Mutations in a nanobody against an Actinomycetes DUF2087 protein

The target is the DUF2087 domain-containing protein from Actinomycetes: MEFGYADPQAEKVLRTFIQDGRLVRFPAKRGRRRILLEHIAACFEPGRRFPEKEVDVVLRAWCHGGETDYVTLRRYLVDEDLLSREHGQYWRTGGWVA

The starting nanobody, numbered sequentially along its chain, is: QVQLVETGGGLVQAGGSLRLSCATSGFLEGVLLAGWYRQAPGKERELVASIIRGGLASYADSVKGRFTISRDNAKNTISLEMNSLKPDDTAVYYCNIILYEGGITWNWGQGTQVTVSS

Computed backbone of the complex, before any changes:
Amino acid sequence: MEFGYADPQAEKVLRTFIQDGRLVRFPAKRGRRRILLEHIAACFEPGRRFPEKEVDVVLRAWCHGGETDYVTLRRYLVDEDLLSREHGQYWRTGGWVA
Amino acid sequence: QVQLVETGGGLVQAGGSLRLSCATSGFLEGVLLAGWYRQAPGKERELVASIIRGGLASYADSVKGRFTISRDNAKNTISLEMNSLKPDDTAVYYCNIILYEGGITWNWGQGTQVTVSS
């Protein structure tokens, strides 16, 4: 399984916590967690707004069949400034921008 | 990379039915999430229906019970069966997929017009 990241540490984290396109578990260490969250944030197109229902559909797909609660995943994305929210609308605000 | 082609739109009377299809150039096995969105003039694009790799579907409240999303991995298609159509369903409908093949990409089709006349 290859994620296409130049940083070998990022590839290792993603291979550890993502199996068959799903999160198997969530990293406890913030540094490893940040890598995973930035990867998942790539699902959200910059410059678009997403109602919470649309965000949750994406996050449930990541969490389906695994140990991770999608509400916890959503909270982390906001807490790490990868998504911002206002009045039930979300948008991409963090991570690498080209 | 992956091309999406929507078909099946058109003009239909209220109460009628349409079936939209989204043909993908890639294998659906790598699709994390597939969905149908719609955008009416002057409105924001909204999610209509979605389906994950495991087959679990989700629907907007406004279409629940009338629309059905399905995926056929052998044919690389994602379909939306629309029944009991209402004028409020008039919009351009877009197919979207999120692929997971060595990375994450999101891909949109060009859209297909659905017009429901009263």
């Amino acid at each position: 399984m290859e994620f296409g990241y130049a940083d070998p540490q990022a590839e290792k984290v993603l291979r550890t916590f993502i199996q068959d396109g799903r999160l198997v578990r969530f990293p406890a260490k913030r540094g490893r967690r940040r890598i995973l969250l930035e990867h998942i944030a790539a699902c959200f197109e910059p410059g678009r707004r997403f109602p919470e229902k649309e965000v949750d559909v994406v996050l449930r797909a990541w969490c389906h069949g695994g140990e991770t609660d999608y509400v916890t995943l959503r909270r982390y994305l906001v807490d790490e400034d990868l998504l911002s929210r206002e009045h039930g609308q979300y948008w991409r605000t963090g991570g690498w921008v080209a | 990379q992956v091309q999406l082609v929507e078909t099946g739109g058109g003009l239909v009377q209220a109460g009628g039915s349409l079936r939209l299809s989204c043909a993908t150039s890639g294998f659906l096995e790598g699709v994390l999430l597939a969905g149908w969105y719609r955008q009416a003039p002057g409105k924001e694009r909204e999610l209509v229906a979605s389906i994950i790799r495991g087959g679990l579907a989700s629907y907007a409240d406004s279409v629940k019970g009338r629309f059905t999303i399905s995926r056929d991995n052998a044919k690389n298609t994602i379909s939306l069966e629309m029944n009991s159509l209402k004028p409020d369903d008039t919009a351009v409908y877009y197919c979207n997929i999120i692929l997971y093949e060595g990375g994450i990409t999101w891909n949109w089709g060009q859209g297909t017009q659905v017009t429901v006349s009263s």

Nothing here was measured in an experiment; all structures and effects on binding are computed predictions.

Would G102Y, in CDR3, be a step backward for this binder? No, it is a predicted step forward, and the mutant becomes the parent sequence. Gly102 grazes target Glu2, Phe3 and Gly4, while the tyrosine makes no lasting contact. Nearby, binder Tyr100 gains a backbone hydrogen bond to target His39 but leaves Phe3 and Ile18, binder Glu101 settles against Phe3, and binder Ile104 leaves target Trp62. Any benefit probably comes indirectly, from the loop rearranging.

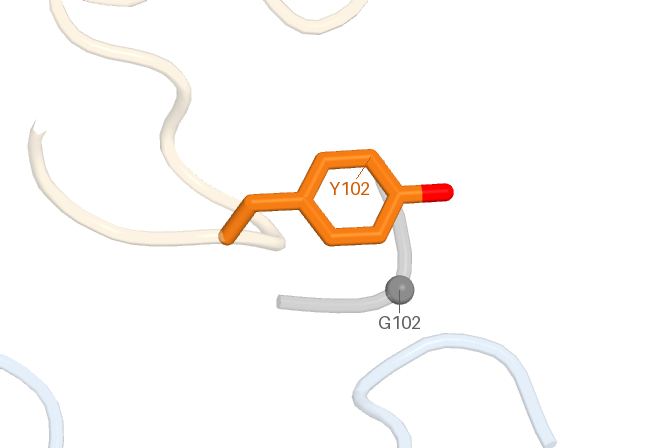
G102Y, with the old binder overlaid on the new pose and no target residue near enough to draw; close-ups show old side chains in gray, new ones in orange and target residues in blue. Throughout, dashed lines are the polar contacts of just the one model drawn; the text counts only contacts that most of the models share.

Do S50E and L56I in CDR2, with I98K in CDR3, damage predicted binding? They do, severely, and the parent sequence stays. Ser50 and Leu56 only brush target Val57 and His64, respectively, whereas Ile98 rests against target Cys43 and Val58. The mutant cannot be placed reliably on the target. Putting charges beside nonpolar side chains is a plausible cause, though no single mutation can be blamed.

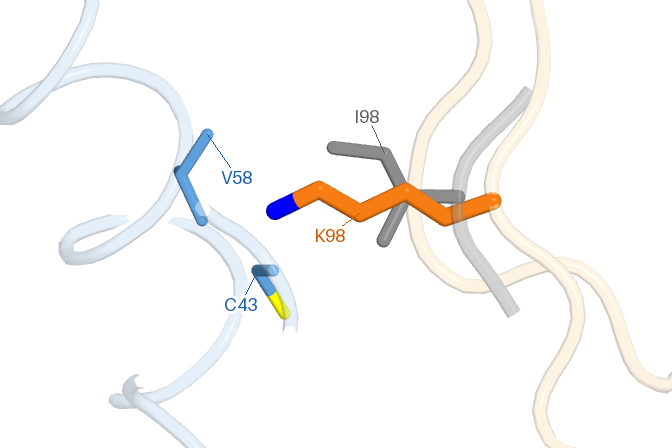
I98K beside target Cys43 and Val58, with the mutant overlaid on the earlier pose.

Would R53S, in CDR2, strengthen the binder's grip? No, predicted binding stays roughly where it was, and the mutation is not kept. Arg53 lies against target Asp20 and hydrogen-bonds to its backbone, while the short serine holds no steady contact. That bond appears dispensable, perhaps because water can serve an exposed polar group about as well.

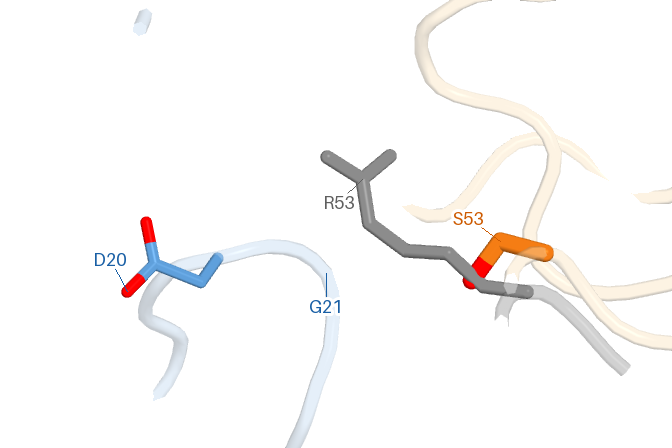
R53S with target Asp20 and Gly21.

Where does the mutant with L32G in CDR1 and Y100S in CDR3 land relative to the parent sequence? Below it in predicted binding, so it is dropped. Leu32 sits against target Ala61 and Trp62, and Tyr100 against Gly21 and the same tryptophan. The mutant has no dependable pose. Both mutations strip bulk from around Trp62, which probably costs hydrophobic contact, but their shares cannot be separated.

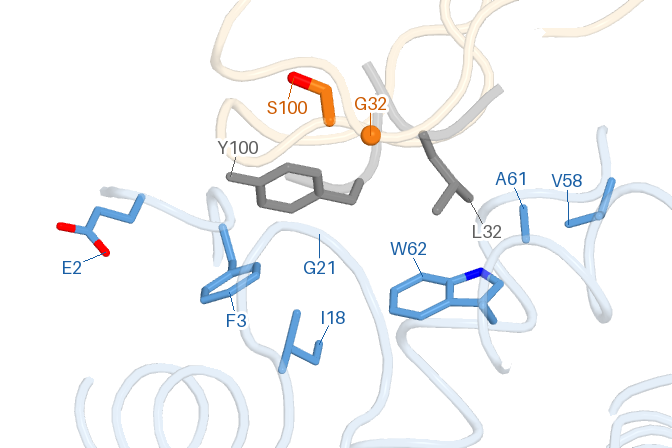
L32G and Y100S with target Phe3, Ile18, Gly21, Ala61 and Trp62.

Would swapping the parent sequence for the mutant with L32V and Y100H improve our hit? No, it is a large predicted setback, and the parent sequence stands. Valine is greasy but shorter than leucine, and histidine offers a smaller, more polar ring than tyrosine. With no trustworthy pose, we can only infer that this pair fits the surface around target Trp62 poorly.

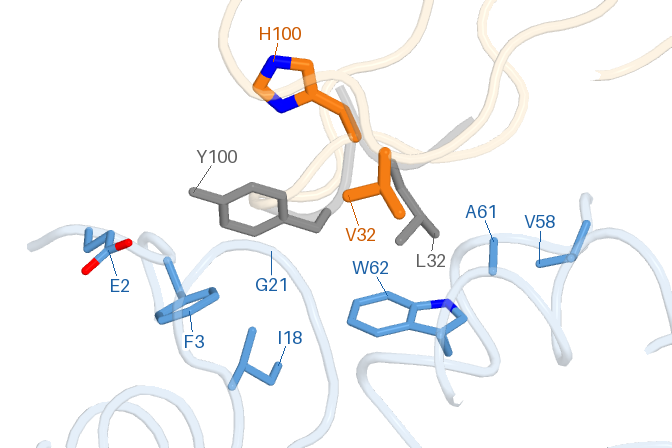
L32V and Y100H near target Gly21, Ala61 and Trp62, with the mutant overlaid on the earlier pose.

Would L32E, with Y59K in CDR2, be a step backward? Yes, predicted binding worsens sharply, and neither is kept. Glutamate puts a charge where Leu32 meets target Ala61 and Trp62. Tyr59 makes a backbone hydrogen bond to target Lys53, and a lysine there could bring like charges together. Either might hurt, and the mutant's placement is too uncertain to tell.

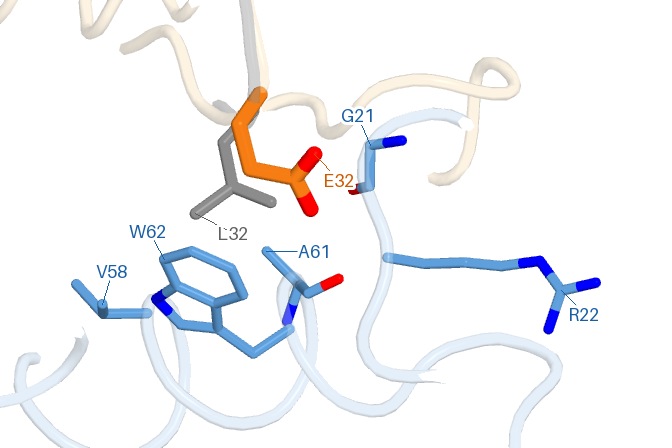
L32E near target Val58, Ala61 and Trp62, with the mutant overlaid on the earlier pose.

Do Y100V and I104P, both in CDR3, damage predicted binding? They don't; it improves, and this mutant becomes the parent sequence. Val100 keeps the tyrosine's contacts with target Gly21 and Trp62 and the backbone bond to His39, and also meets Met1. Pro104 gives up the isoleucine's contact with target Cys43, but binder Trp106 gains a hydrogen bond to that cysteine's backbone. Binder Leu33 loses target Val58. Position 100 evidently needs no aromatic ring in this setting, and proline may stiffen the loop, but the credit belongs to the pair.

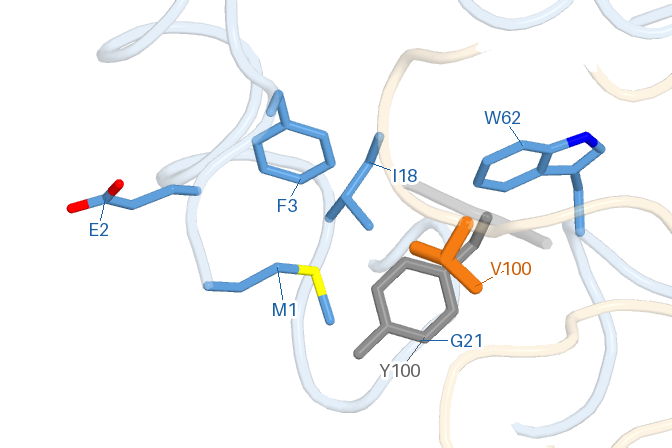
Y100V with target Met1, Phe3, Ile18, Gly21 and Trp62.

Would S58N, in CDR2, strengthen the grip? No, predicted binding hardly moves, and the parent sequence stays. Serine and asparagine both just skim target Val57, so exchanging one small polar side chain for another seems to matter little here.

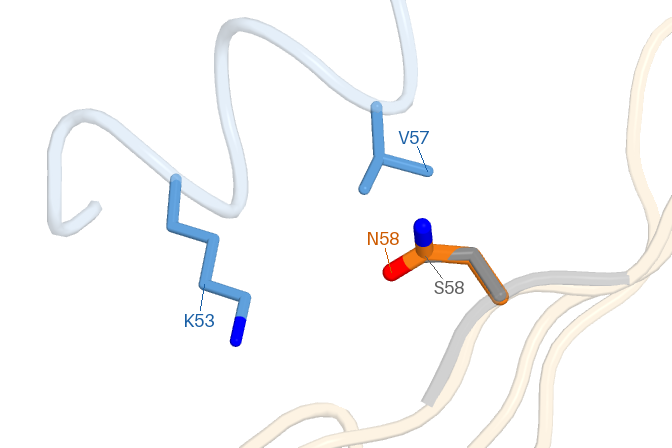
S58N with target Lys53 and Val57.

Where does the L99R mutant, altered in CDR3, land relative to the parent sequence? Above it in predicted binding, so it becomes the new parent sequence. Neither leucine nor arginine makes lasting contact with the target, and binder Trp106 loses its bond to the backbone of target Cys43. The contacts do not explain this gain.

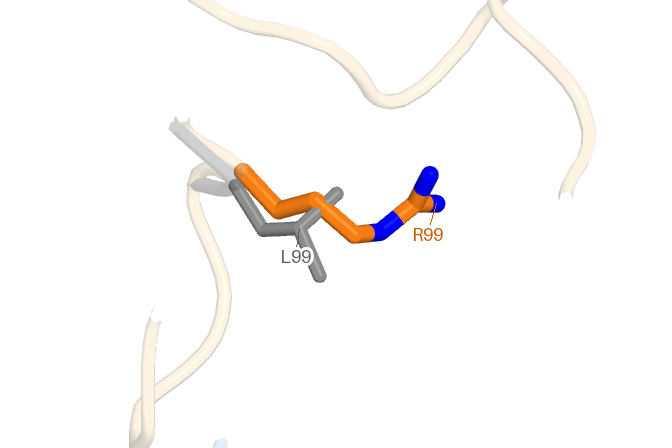
L99R, with no target residue near enough to draw.

Would swapping the parent sequence for the L32T mutant improve our hit? No, it is a predicted setback and is discarded. The shorter, more polar threonine keeps target Trp62 but loses Ala61, and the pose shifts. Binder Leu33 moves from target Val57 and Ala61 to Cys43, and framework Leu47 loses its backbone bond to target Glu54. New contacts, from binder Ile52 to target Gly21 and from binder Arg53 to the backbone of target Glu2, apparently fail to compensate. Leucine's length and nonpolar tip may hold the binder in register.

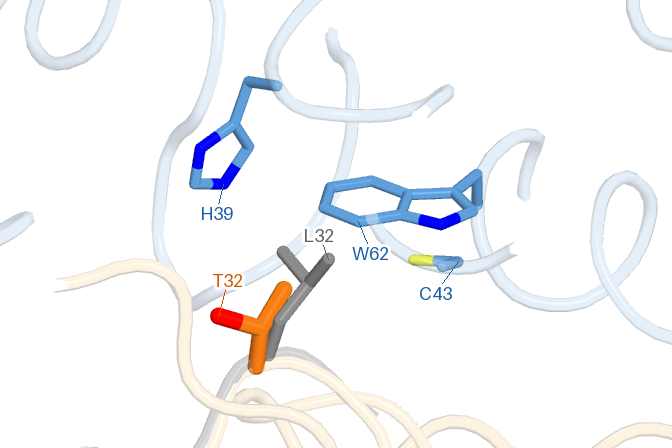
L32T with target His39, Cys43 and Trp62, with the old binder overlaid on the new pose.

Would L33Y, in CDR1, be a step backward? Yes, predicted binding worsens, so leucine stays. Leu33 nestles against target Val57 and Ala61, whereas tyrosine meets Val58 instead. Binder Leu47 loses both Val57 and its backbone bond to target Glu54, although framework Trp108 picks up target Glu45. The larger, rigid ring probably fits badly among these small aliphatic side chains.

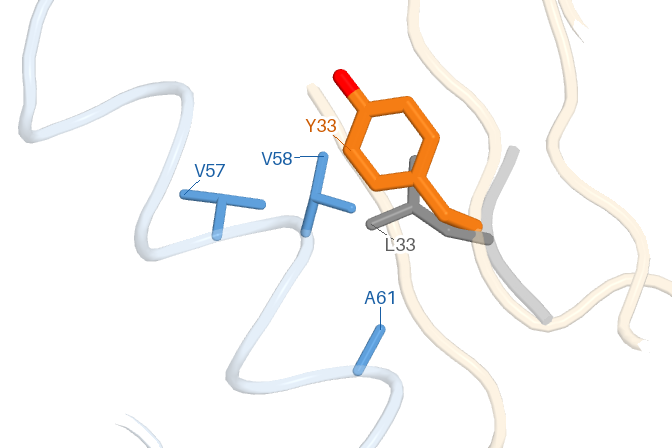
L33Y with target Val57, Val58 and Ala61.

Do S50N, I98V and Y102V together damage predicted binding? They do, and the parent sequence is retained. Asn50 brushes target Val58 and Ala61 as well as the Val57 that serine skims. Val98 only grazes target Ala42 and Cys43, where isoleucine sits firmly against Cys43 and Val58, and Val102 loses the tyrosine's faint contact with target His39. The pose shifts, taking binder Leu32 and Leu33 off target Ala61 and toward Cys43. Shortening residue 98 may loosen the hydrophobic center, but it is not tested alone.

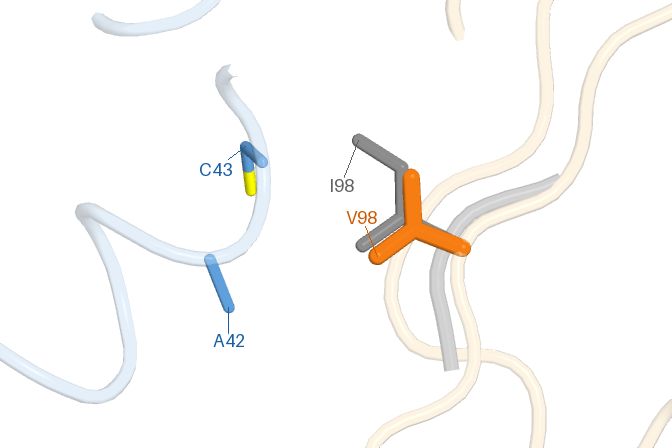
I98V with target Ala42 and Cys43, with the old binder overlaid on the new pose.

Would L56I by itself strengthen the grip? No, predicted binding is about the same, and it is not adopted. Both isomers make only glancing contact with target His64. This suggests that the earlier failure with S50E and I98K owes more to one or both of those charges.

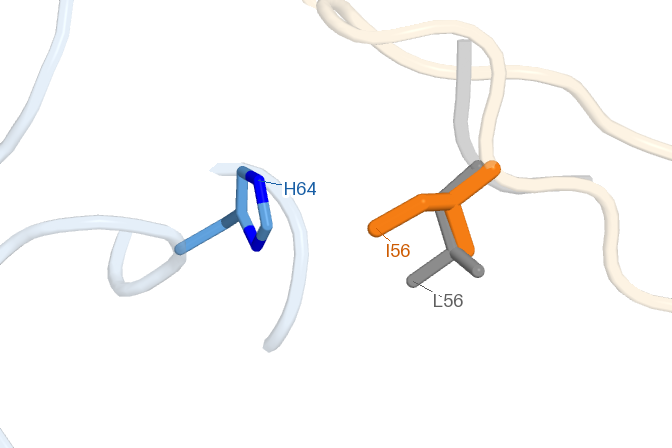
L56I with target His64.

Where does the Y102N mutant land relative to the parent sequence? On par in predicted binding, so tyrosine stays. Each side chain merely brushes target His39, and the aromatic ring seems to add little in this version of the loop.

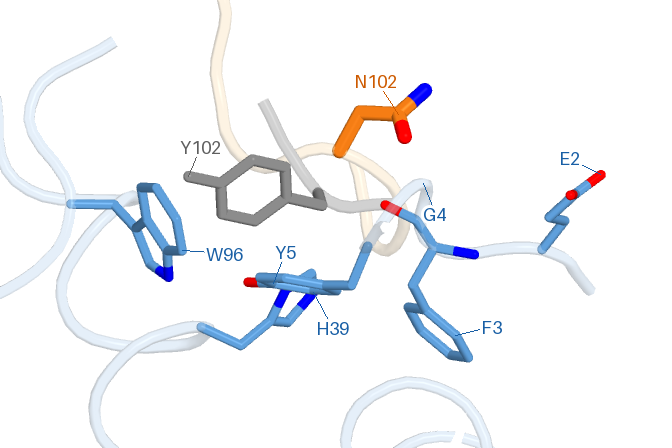
Y102N with target Glu2, Phe3, Gly4, Tyr5, His39 and Trp96.

Would swapping the parent sequence for the mutant with L32G alone improve our hit? No, it is a large predicted setback and is rejected. Glycine removes the side chain that covers target Ala61 and Trp62, and no reliable pose remains. As with threonine, the result points to Leu32 as a hydrophobic anchor, though glycine may also loosen CDR1.

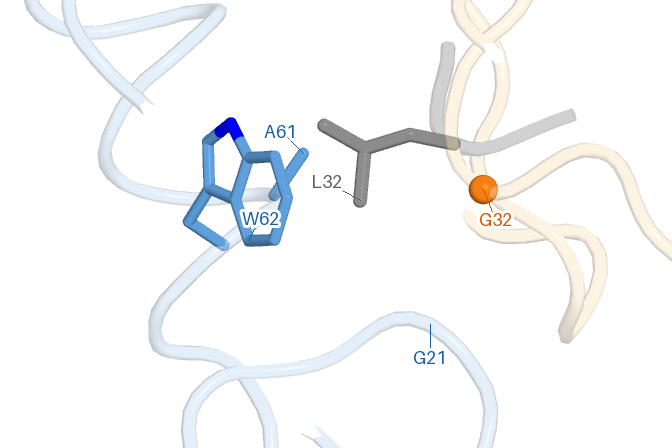
L32G with target Gly21, Ala61 and Trp62.

Would R53K, with E101Q and Y102G in CDR3, be a step backward? No, it is a predicted step forward, and the mutant becomes the parent sequence. Lys53 drops the arginine's by now faint contacts with target Asp20 and Gly21. Gln101 rests against target Phe3, where glutamate only skims Glu2, Phe3 and His39, and the restored Gly102 brushes His39 as tyrosine does. Binder Leu33 regains target Val58, and binder Thr105 meets Cys43 and bonds to its backbone, while binder Trp106 leaves target Ala42 and Phe44. Removing a negative charge near target Glu2 may help, but no mutation here is isolated.

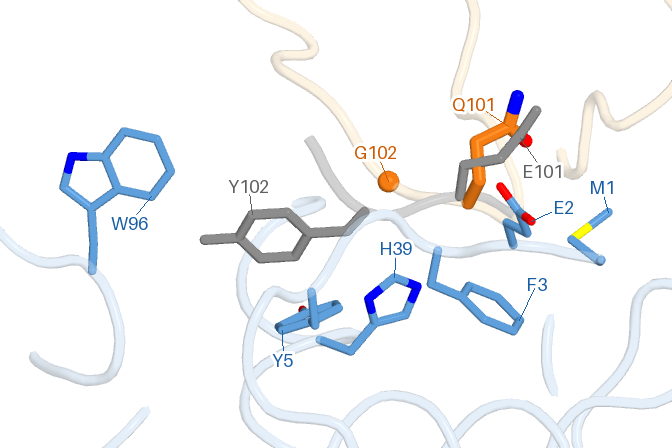
E101Q and Y102G with target Met1, Glu2, Phe3, Tyr5, His39 and Trp96.

Do L33A in CDR1, with I98D and G103I in CDR3, damage predicted binding? They do, badly, and none is kept. Alanine shortens the side chain spanning target Val57, Val58 and Ala61, aspartate brings a charge to Cys43 and Val58, and isoleucine adds bulk where Gly103 grazes target Ala42. The mutant finds no convincing pose, and any of these could contribute.

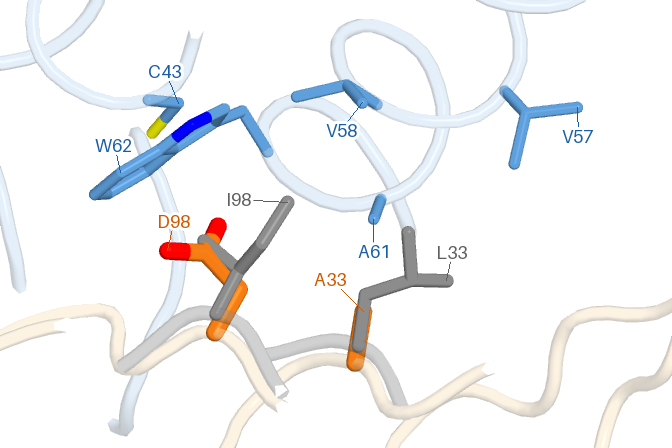
L33A and I98D near target Cys43, Val57, Val58, Ala61 and Trp62, with the mutant overlaid on the earlier pose.

Would T105D, in CDR3, strengthen the grip? No, predicted binding stays about level, and threonine remains. Aspartate loses the threonine's contact and hydrogen bond with target Cys43. Binder Leu33, Tyr59 and Gln101 also let go of target Val58, Lys53 and Phe3, respectively, while binder Trp106 regains target Phe44. The contacts leave it unclear why these losses cost so little.

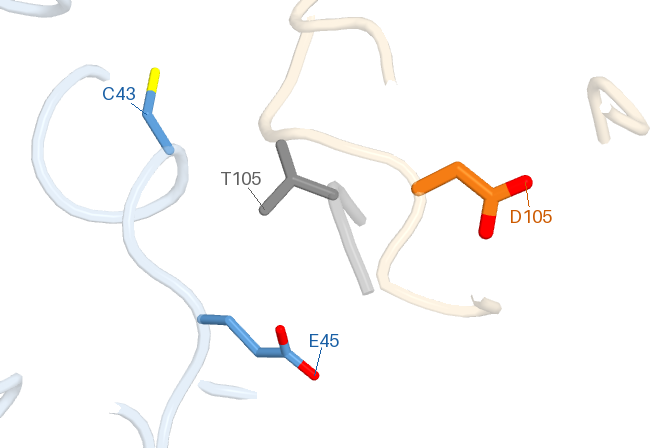
T105D with target Cys43 and Glu45.

The best design overall carries R53K, L99R, Y100V, E101Q and I104P, with position 102 back at glycine. It is predicted to bind far better than the starting nanobody, with a confidently modelled interface: QVQLVETGGGLVQAGGSLRLSCATSGFLEGVLLAGWYRQAPGKERELVASIIKGGLASYADSVKGRFTISRDNAKNTISLEMNSLKPDDTAVYYCNIIRVQGGPTWNWGQGTQVTVSS

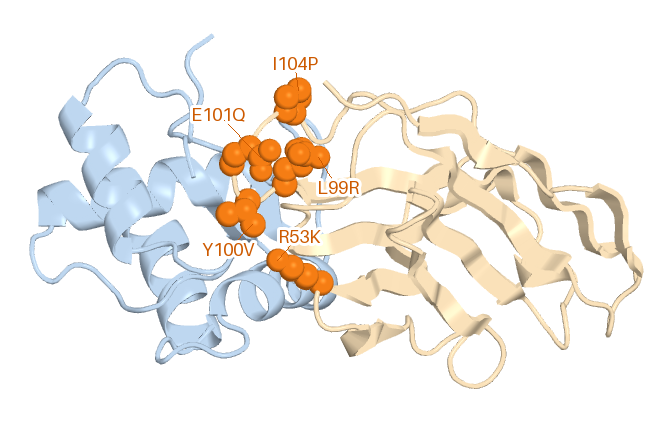
The final complex, with the target in pale blue, the binder in pale orange and side chains that differ from the start as orange spheres.

The predictions favor aliphatic side chains of the right size over the target's helical patch of Cys43, Val57, Val58, Ala61 and Trp62. The evidence is strongest for binder Leu32, against Ala61 and Trp62, followed by Leu33, against Val57, Val58 and Ala61. Binder Ile98 spans Cys43 and Val58, and every mutant that replaces it fares worse, though always alongside other mutations. At binder position 100, valine suffices to meet Trp62 and keep the backbone bond to His39.

Around this center, binder Leu47 and Tyr59 make backbone bonds to target Glu54 and Lys53, and binder Asp61 forms a salt bridge with that lysine, despite the like charge of binder Lys64 nearby. Binder Ile52 lies against target Ala61 and His64, binder Trp106 against target Glu45, Pro46 and Trp96, and binder Trp108 hydrogen-bonds to Glu45. None of these residues is mutated alone, so their individual worth is unknown.

The predictions also favor the CDR3 combination of Arg99, Val100, Gln101 and Pro104, and they tolerate the single substitutions tried at binder positions 53, 56, 58, 102 and 105. They disfavor shrinking Leu32 or making it polar, placing a bulky tyrosine at position 33, and combinations that bring charge into the hydrophobic center.